Designing a nanobody against a CHAD domain-containing protein

The target is a CHAD domain-containing protein, or possibly one domain of it, from an unclassified Nitrospirota bacterium.

Target sequence: MAENVVRGKSLAAVASDIADGFVYLNPLVIKDFPTDIYKDLHNQMRKLQTAIRTDKFPSHDQTAIRNRNMRLQRLHQAIVVLQNSARVKKIIL

Starting nanobody: QVQLQESGGGLVQAGGSLRLSCAASGSSISLYTTTWYRQAPGKQREWVATMNDIGFIVYASSVEGRFTLSRDNAKNTVYLQMNSLKPEDTAVYYCNLGRDGAEYWGQGTQVTVSS

The site combines helices and loops. The target's helices supply hydrophobic L11, V29 and I37 and charged K31, D36 and D40, while its loops supply G8 to S10 and D32 to P34. The nanobody meets them with all three CDRs and some framework. Numbering is sequential along each chain, not by an antibody scheme.

Every structure and binding effect here is computed, not measured. Each trial edits the template, the best design so far, and is compared with it.

Does G55S+V58P, in CDR2, hurt binding? Yes, predicted binding suffers badly, and no reliable pose emerges. The binder's G55 only grazed target V6, whereas V58 rested against target L11 and I37. Serine restricts a flexible position and proline removes a backbone NH, so either could distort CDR2.

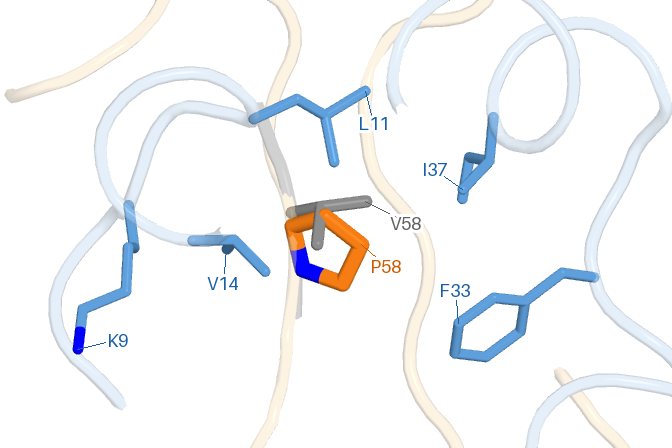
V58P is shown near target L11 and I37, with the old side chain gray, the new one orange and target residues blue. Each close-up shows one of several predicted models, with close polar atoms joined by dashes; the description keeps to bonds found in a majority of the models.

Is F56Y, also in CDR2, bad news for binding? Yes, predicted binding falls steeply, and the model cannot place the binder with confidence. The phenylalanine lay against target V29 and F33. Tyrosine adds only a hydroxyl, but burying one among hydrophobic groups without a partner may be costly.

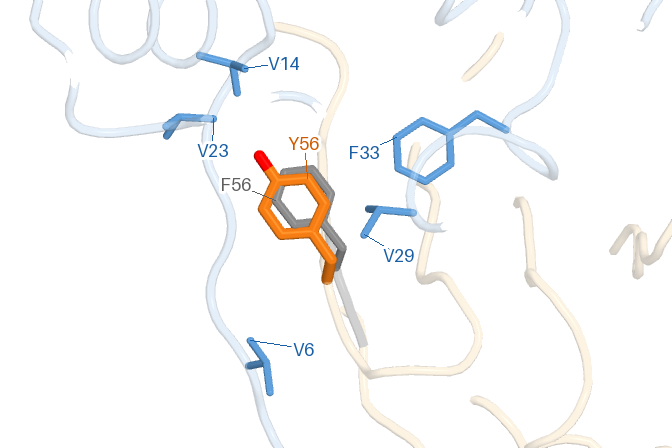
F56Y is shown with target V14, V29 and F33.

How would F56L+V58F change engagement with the target? It greatly weakens modelled engagement, leaving no dependable pose. The edits remove a ring beside target V29 and F33 and add one beside L11 and I37. Both residues remain hydrophobic, so shape is the likely problem, though we cannot say at which position.

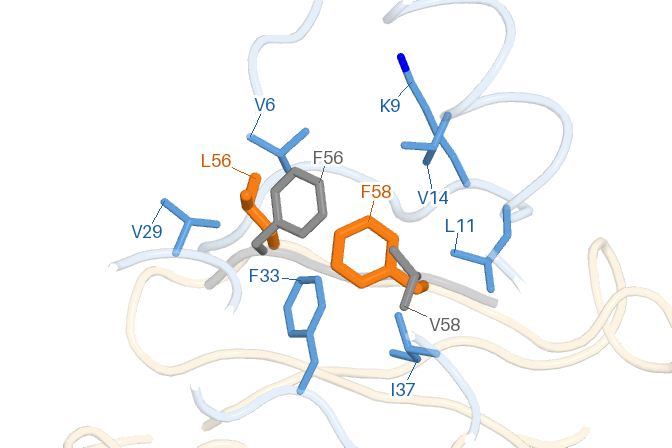
F56L+V58F is shown with target L11, V29, F33 and I37.

Does T50I+G98R render the binder less effective? No, it is predicted to be more effective. In CDR2, isoleucine keeps threonine's contacts with target F33 and I37, without bringing a hydroxyl to that oily surface. In CDR3, glycine hardly reached target D32, while arginine hydrogen bonds to its backbone and lies against P34. The binder's T35 loses contact with P34. This trial cannot divide the credit, and both edits enter the template.

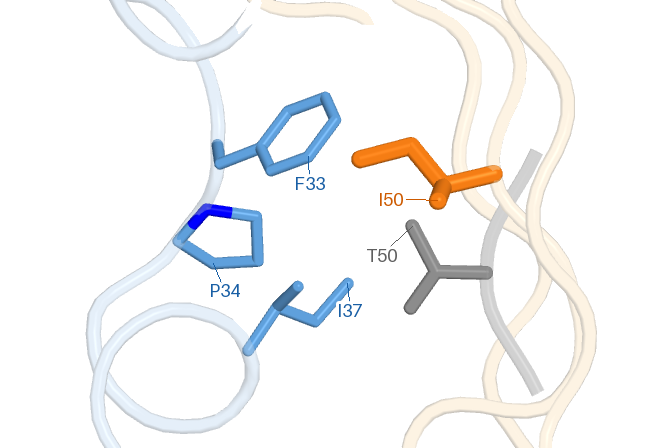
T50I is shown with target F33, P34 and I37.

Could R99N, in CDR3, boost affinity? No, predicted affinity drops sharply. Both arginine and asparagine merely brush target D32, but the binder's R98 loses its hydrogen bond to the D32 backbone, and its D100 loses a salt bridge to target K31. Position 99 may act by supporting its neighbours.

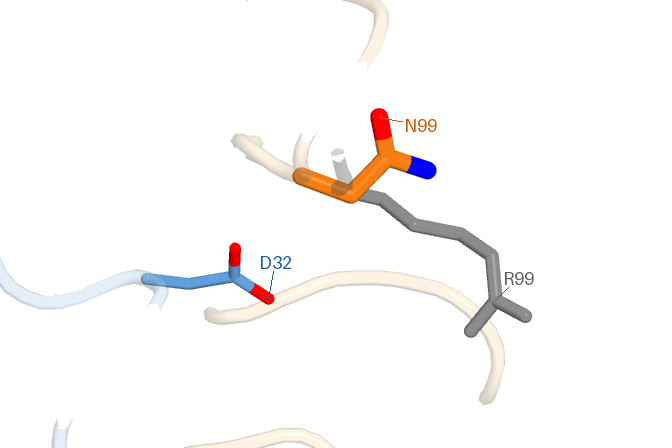
R99N is shown beside target D32.

Is the N52V variant a stronger binder? No, it is predicted to be weaker. This CDR2 asparagine hydrogen bonds to the backbone of target V29. Valine rests against target F33 but cannot make that bond, and the packing apparently does not compensate.

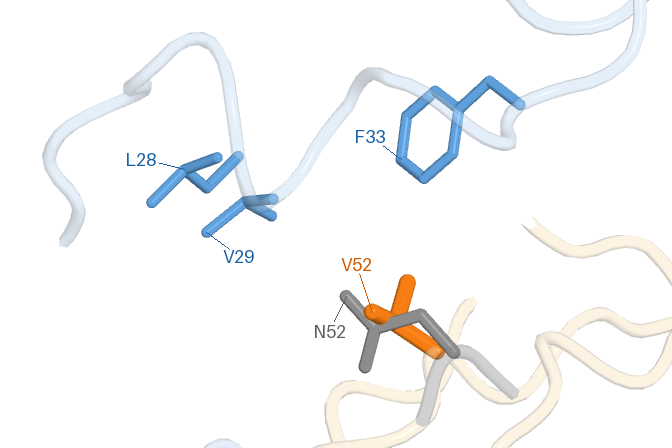
N52V is shown with target L28, V29 and F33.

Would R99K hurt binding? No, it is essentially neutral in the prediction, and the template keeps arginine. The faint contact with target D32 gives way to a lysine near the like-charged target K31. Set beside asparagine, this suggests that length or positive charge matters here.

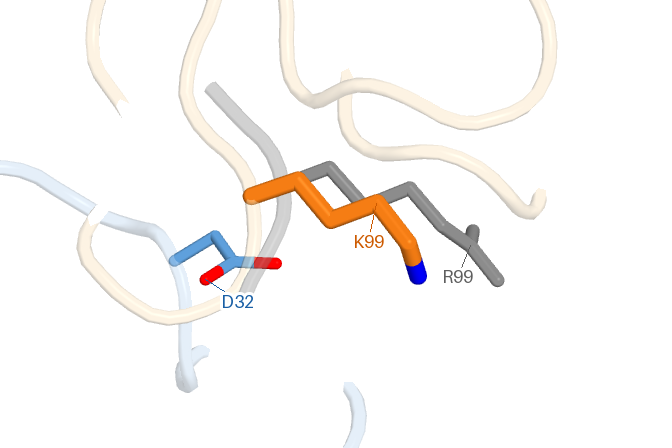
R99K is shown beside target D32.

Is I50L bad news for the interface? No, it is good news: predicted binding rises, and leucine joins the template. Both isomers touch target F33 and I37, but now the binder's T35 regains target P34, and its framework Y37 settles against P34 and D36. Moving the branch away from the backbone may let the surfaces sit closer.

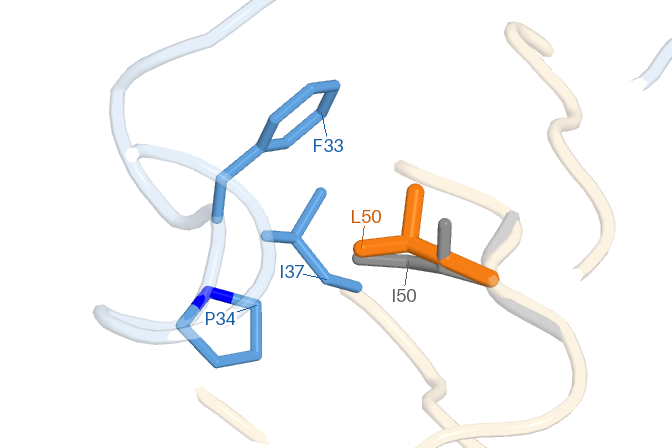
I50L is shown with target F33, P34 and I37.

How would R99N change engagement on this new template? It weakens predicted engagement. Position 99 again only skims target D32. The binder's T35 and Y37 lose target P34, its I57 loses target V6, and its D53 comes near the like-charged target D32. The cost again seems indirect.

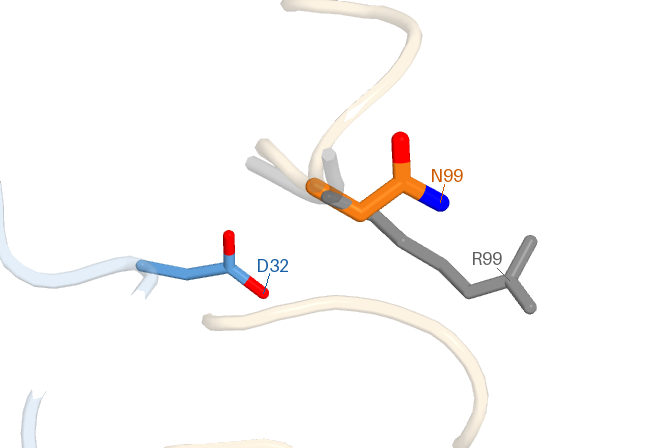
R99N is shown on the updated template beside target D32.

Does R98K make the binder less effective? Yes, the model expects it to be less effective. Lysine keeps the charge but only grazes target D32, F33 and P34, giving up arginine's backbone hydrogen bond and packing. The binder's Y37 also loses target D36. Arginine's longer reach and flat guanidinium group probably count for more than charge alone.

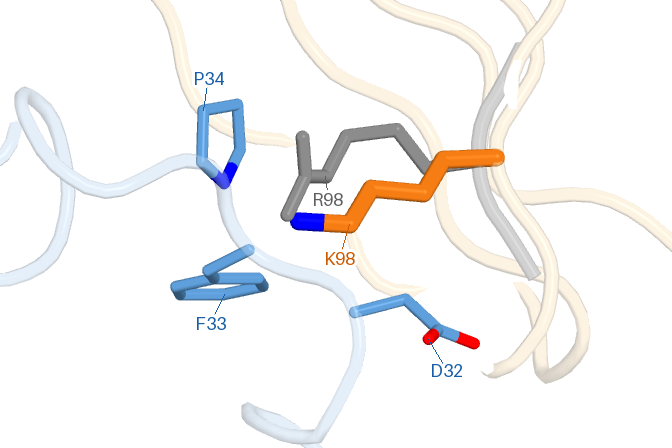
R98K is shown with target D32, F33 and P34.

Could T35N, in CDR1, improve binding? No, it is expected to reduce binding. Asparagine touches target P34 as threonine did, but the binder's Y37 loses its packing against P34 and D36 and its hydrogen bond to D36. A longer polar group may disturb this close fit.

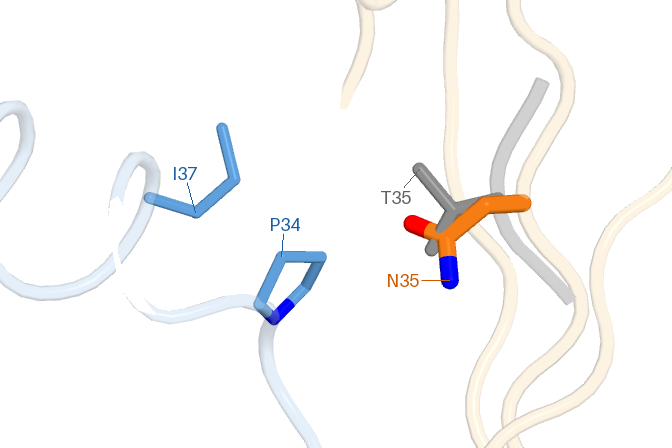
T35N is shown with target P34 and I37.

Is the T33R variant a stronger binder? No, it is predicted to be far weaker, with no trustworthy pose. This CDR1 threonine sits against target D32, so a positive charge looks attractive. Arginine may simply be too large, but without a pose the cause stays uncertain.

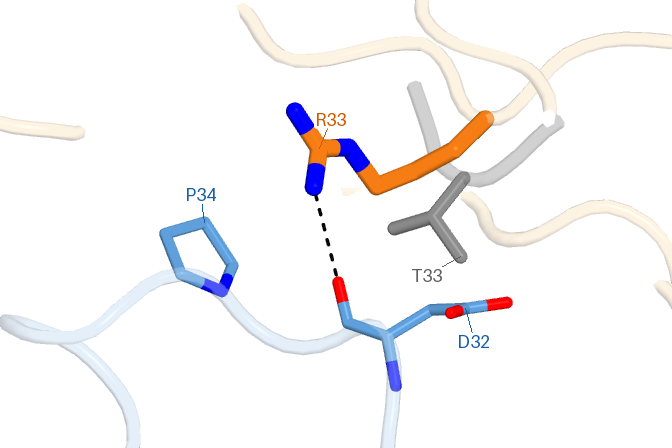
T33R is shown with target D32 and P34.

Does F56W hurt binding? No, it helps predicted binding, and the template takes it on. Phenylalanine touched target V14, V29 and F33. Tryptophan keeps V29, spreads across N4, V5, V6, V23 and L25, and hydrogen bonds to the N4 backbone. The binder's N52 gains target F33, its I54 gains L28, and its I57 trades packing against V6 for a backbone hydrogen bond. The larger ring seems to cover more hydrophobic surface while finding a partner for its NH.

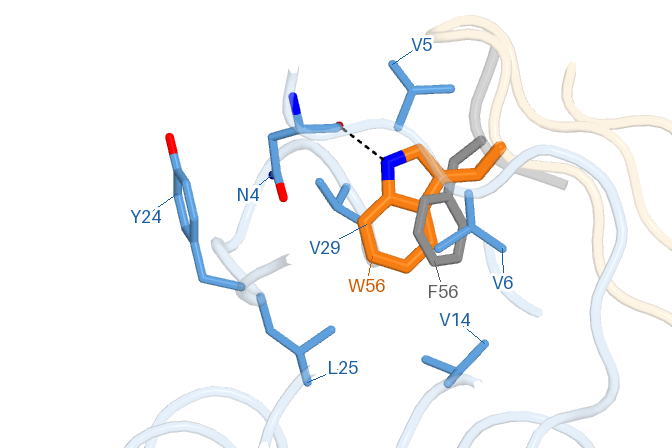
F56W is shown with target N4, V5, V6, L25 and V29.

Is G55N+W56Y bad news for binding? Yes, modelled binding suffers heavily. Glycine brushed target V5 and V6, but asparagine finds no lasting contact. Tyrosine retains only V29 of tryptophan's partners, and the binder's N52 and I54 lose target F33 and L28. Tyrosine's earlier showing makes it a suspect, though losing glycine may contribute.

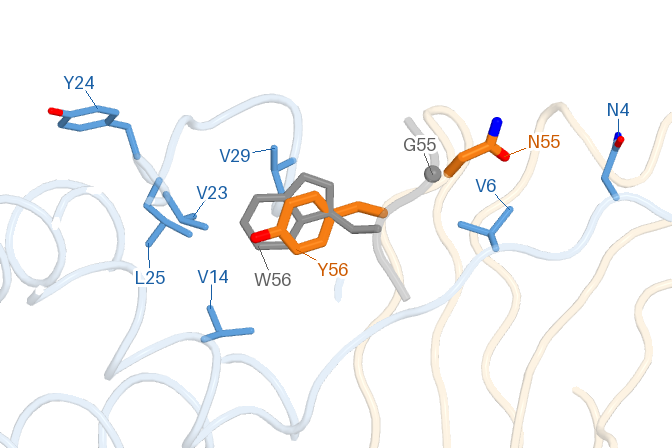
G55N+W56Y is shown with target N4, V6, L25 and V29.

How would T35R change engagement? It strongly weakens predicted engagement. Arginine still touches target P34, and the binder's T33 gains a hydrogen bond to target D32. However, the binder's Y37 loses P34 and its bond to D36, and its framework W47 loses D36 too. As with asparagine, a larger residue seems to unseat the nearby framework.

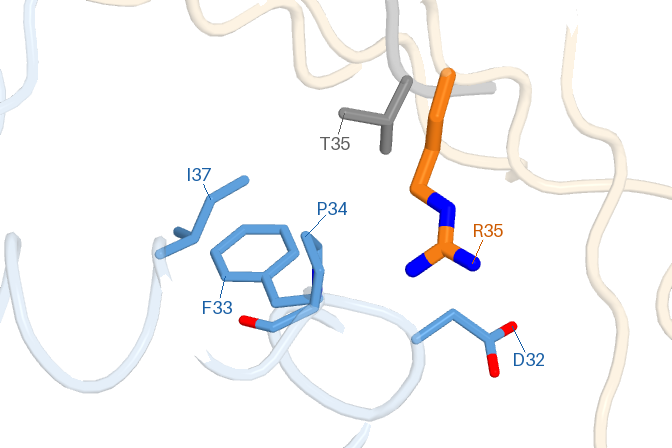
T35R is shown with target D32, P34 and I37.

Does W56M render the binder less effective? Yes, it is less effective in the model. Methionine reaches target V14 and V29 but lacks the ring's spread and its bond to N4. The contacts that N52, I54 and I57 of the binder gained with tryptophan also vanish, so hydrophobicity alone appears insufficient.

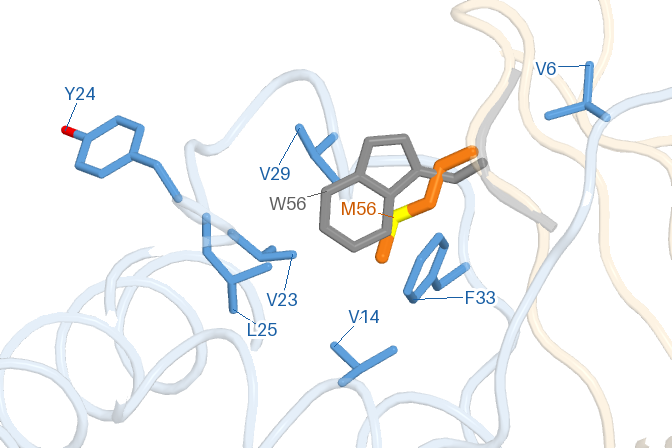
W56M is shown with target V6, V14, L25 and V29.

Could L50E raise affinity? No, predicted affinity collapses, and no convincing pose is found. Leucine nestles against target F33, P34 and I37. Glutamate would probably bury a charge there with nothing to balance it.

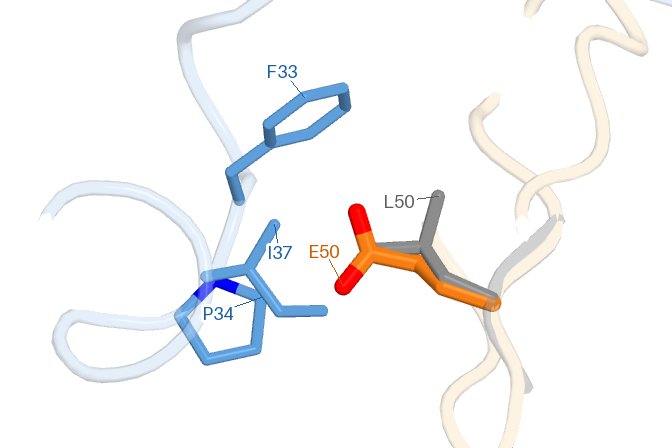
L50E, laid onto the earlier design's pose, is shown with target F33, P34 and I37.

Is the L50G+D100Y variant a stronger binder? No, it is computed to be much weaker. Glycine leaves only a trace of contact with target F33. In CDR3, tyrosine keeps the backbone bond to target D32 and removes the like charge beside it, but forfeits the K31 salt bridge. Despite some new packing elsewhere, the binder's Y37 and W47 lose their hydrogen bonds to target D36 and D40. Either edit could be responsible.

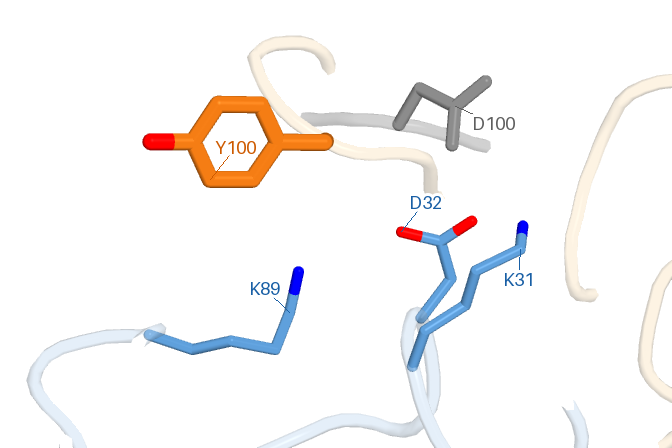
D100Y is shown with target K31 and D32.

Would W56F+R99Q hurt binding? Yes, predicted binding suffers. Phenylalanine returns to target V14, V29 and F33, giving up tryptophan's wider contacts and bond to N4. Glutamine, like arginine, scarcely meets target D32. The earlier comparison at position 56 suggests that losing tryptophan explains at least part of the drop.

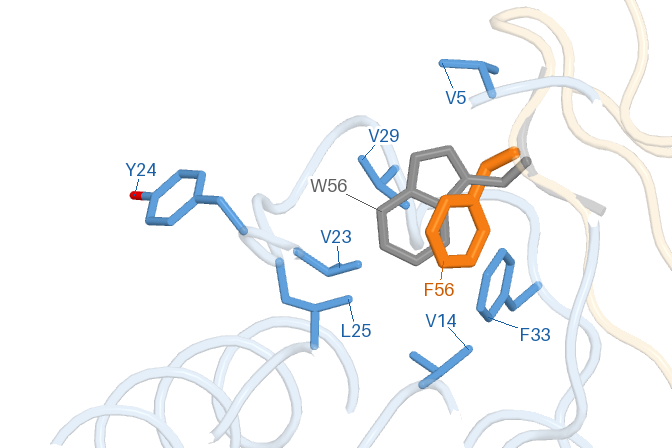
W56F is shown with target V14, L25, V29 and F33.

The best design overall carries T50L+F56W+G98R. Its predicted binding is far better than the starting nanobody's, and its interface is modelled with confidence.

Final sequence: QVQLQESGGGLVQAGGSLRLSCAASGSSISLYTTTWYRQAPGKQREWVALMNDIGWIVYASSVEGRFTLSRDNAKNTVYLQMNSLKPEDTAVYYCNLRRDGAEYWGQGTQVTVSS

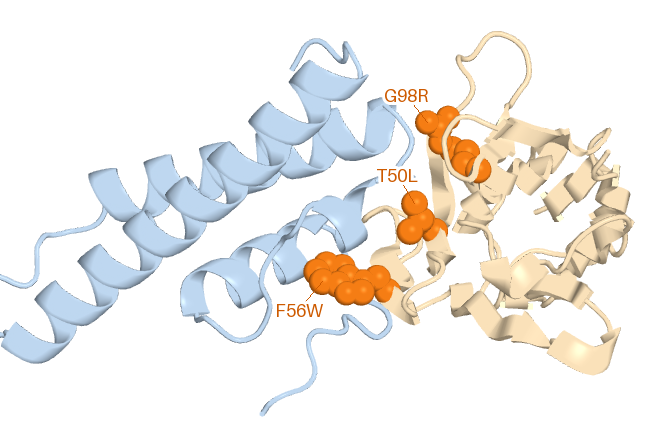
The whole final complex is shown with the target pale blue, the binder pale orange and side chains that differ from the start as orange spheres.

What, then, does this target want? The predictions favor well-fitted hydrophobic side chains in CDR2: leucine at 50 against target F33, P34 and I37, and tryptophan at 56 across the N4 to V6 loop, V23, L25 and V29. They also favor side chains that bond to the target's backbone, with asparagine at 52 for V29 and arginine at 98 for D32. Small threonines suit 33 and 35, and a long, positive residue suits 99.

The modelled interface also rests on contacts never tested singly. The binder's Y37 and W47 bond to target D36 and D40, its D100 pairs with target K31, its V58 meets target L11, and its I57, Y59 and E64 run along target V6 to S10.

The predictions argue against an acidic residue at 50, tyrosine or methionine at 56, lysine at 98, asparagine at 99 and added bulk at 33 or 35. Changes at 55, 58 and 100 fared poorly only alongside other edits, so their separate costs remain unknown.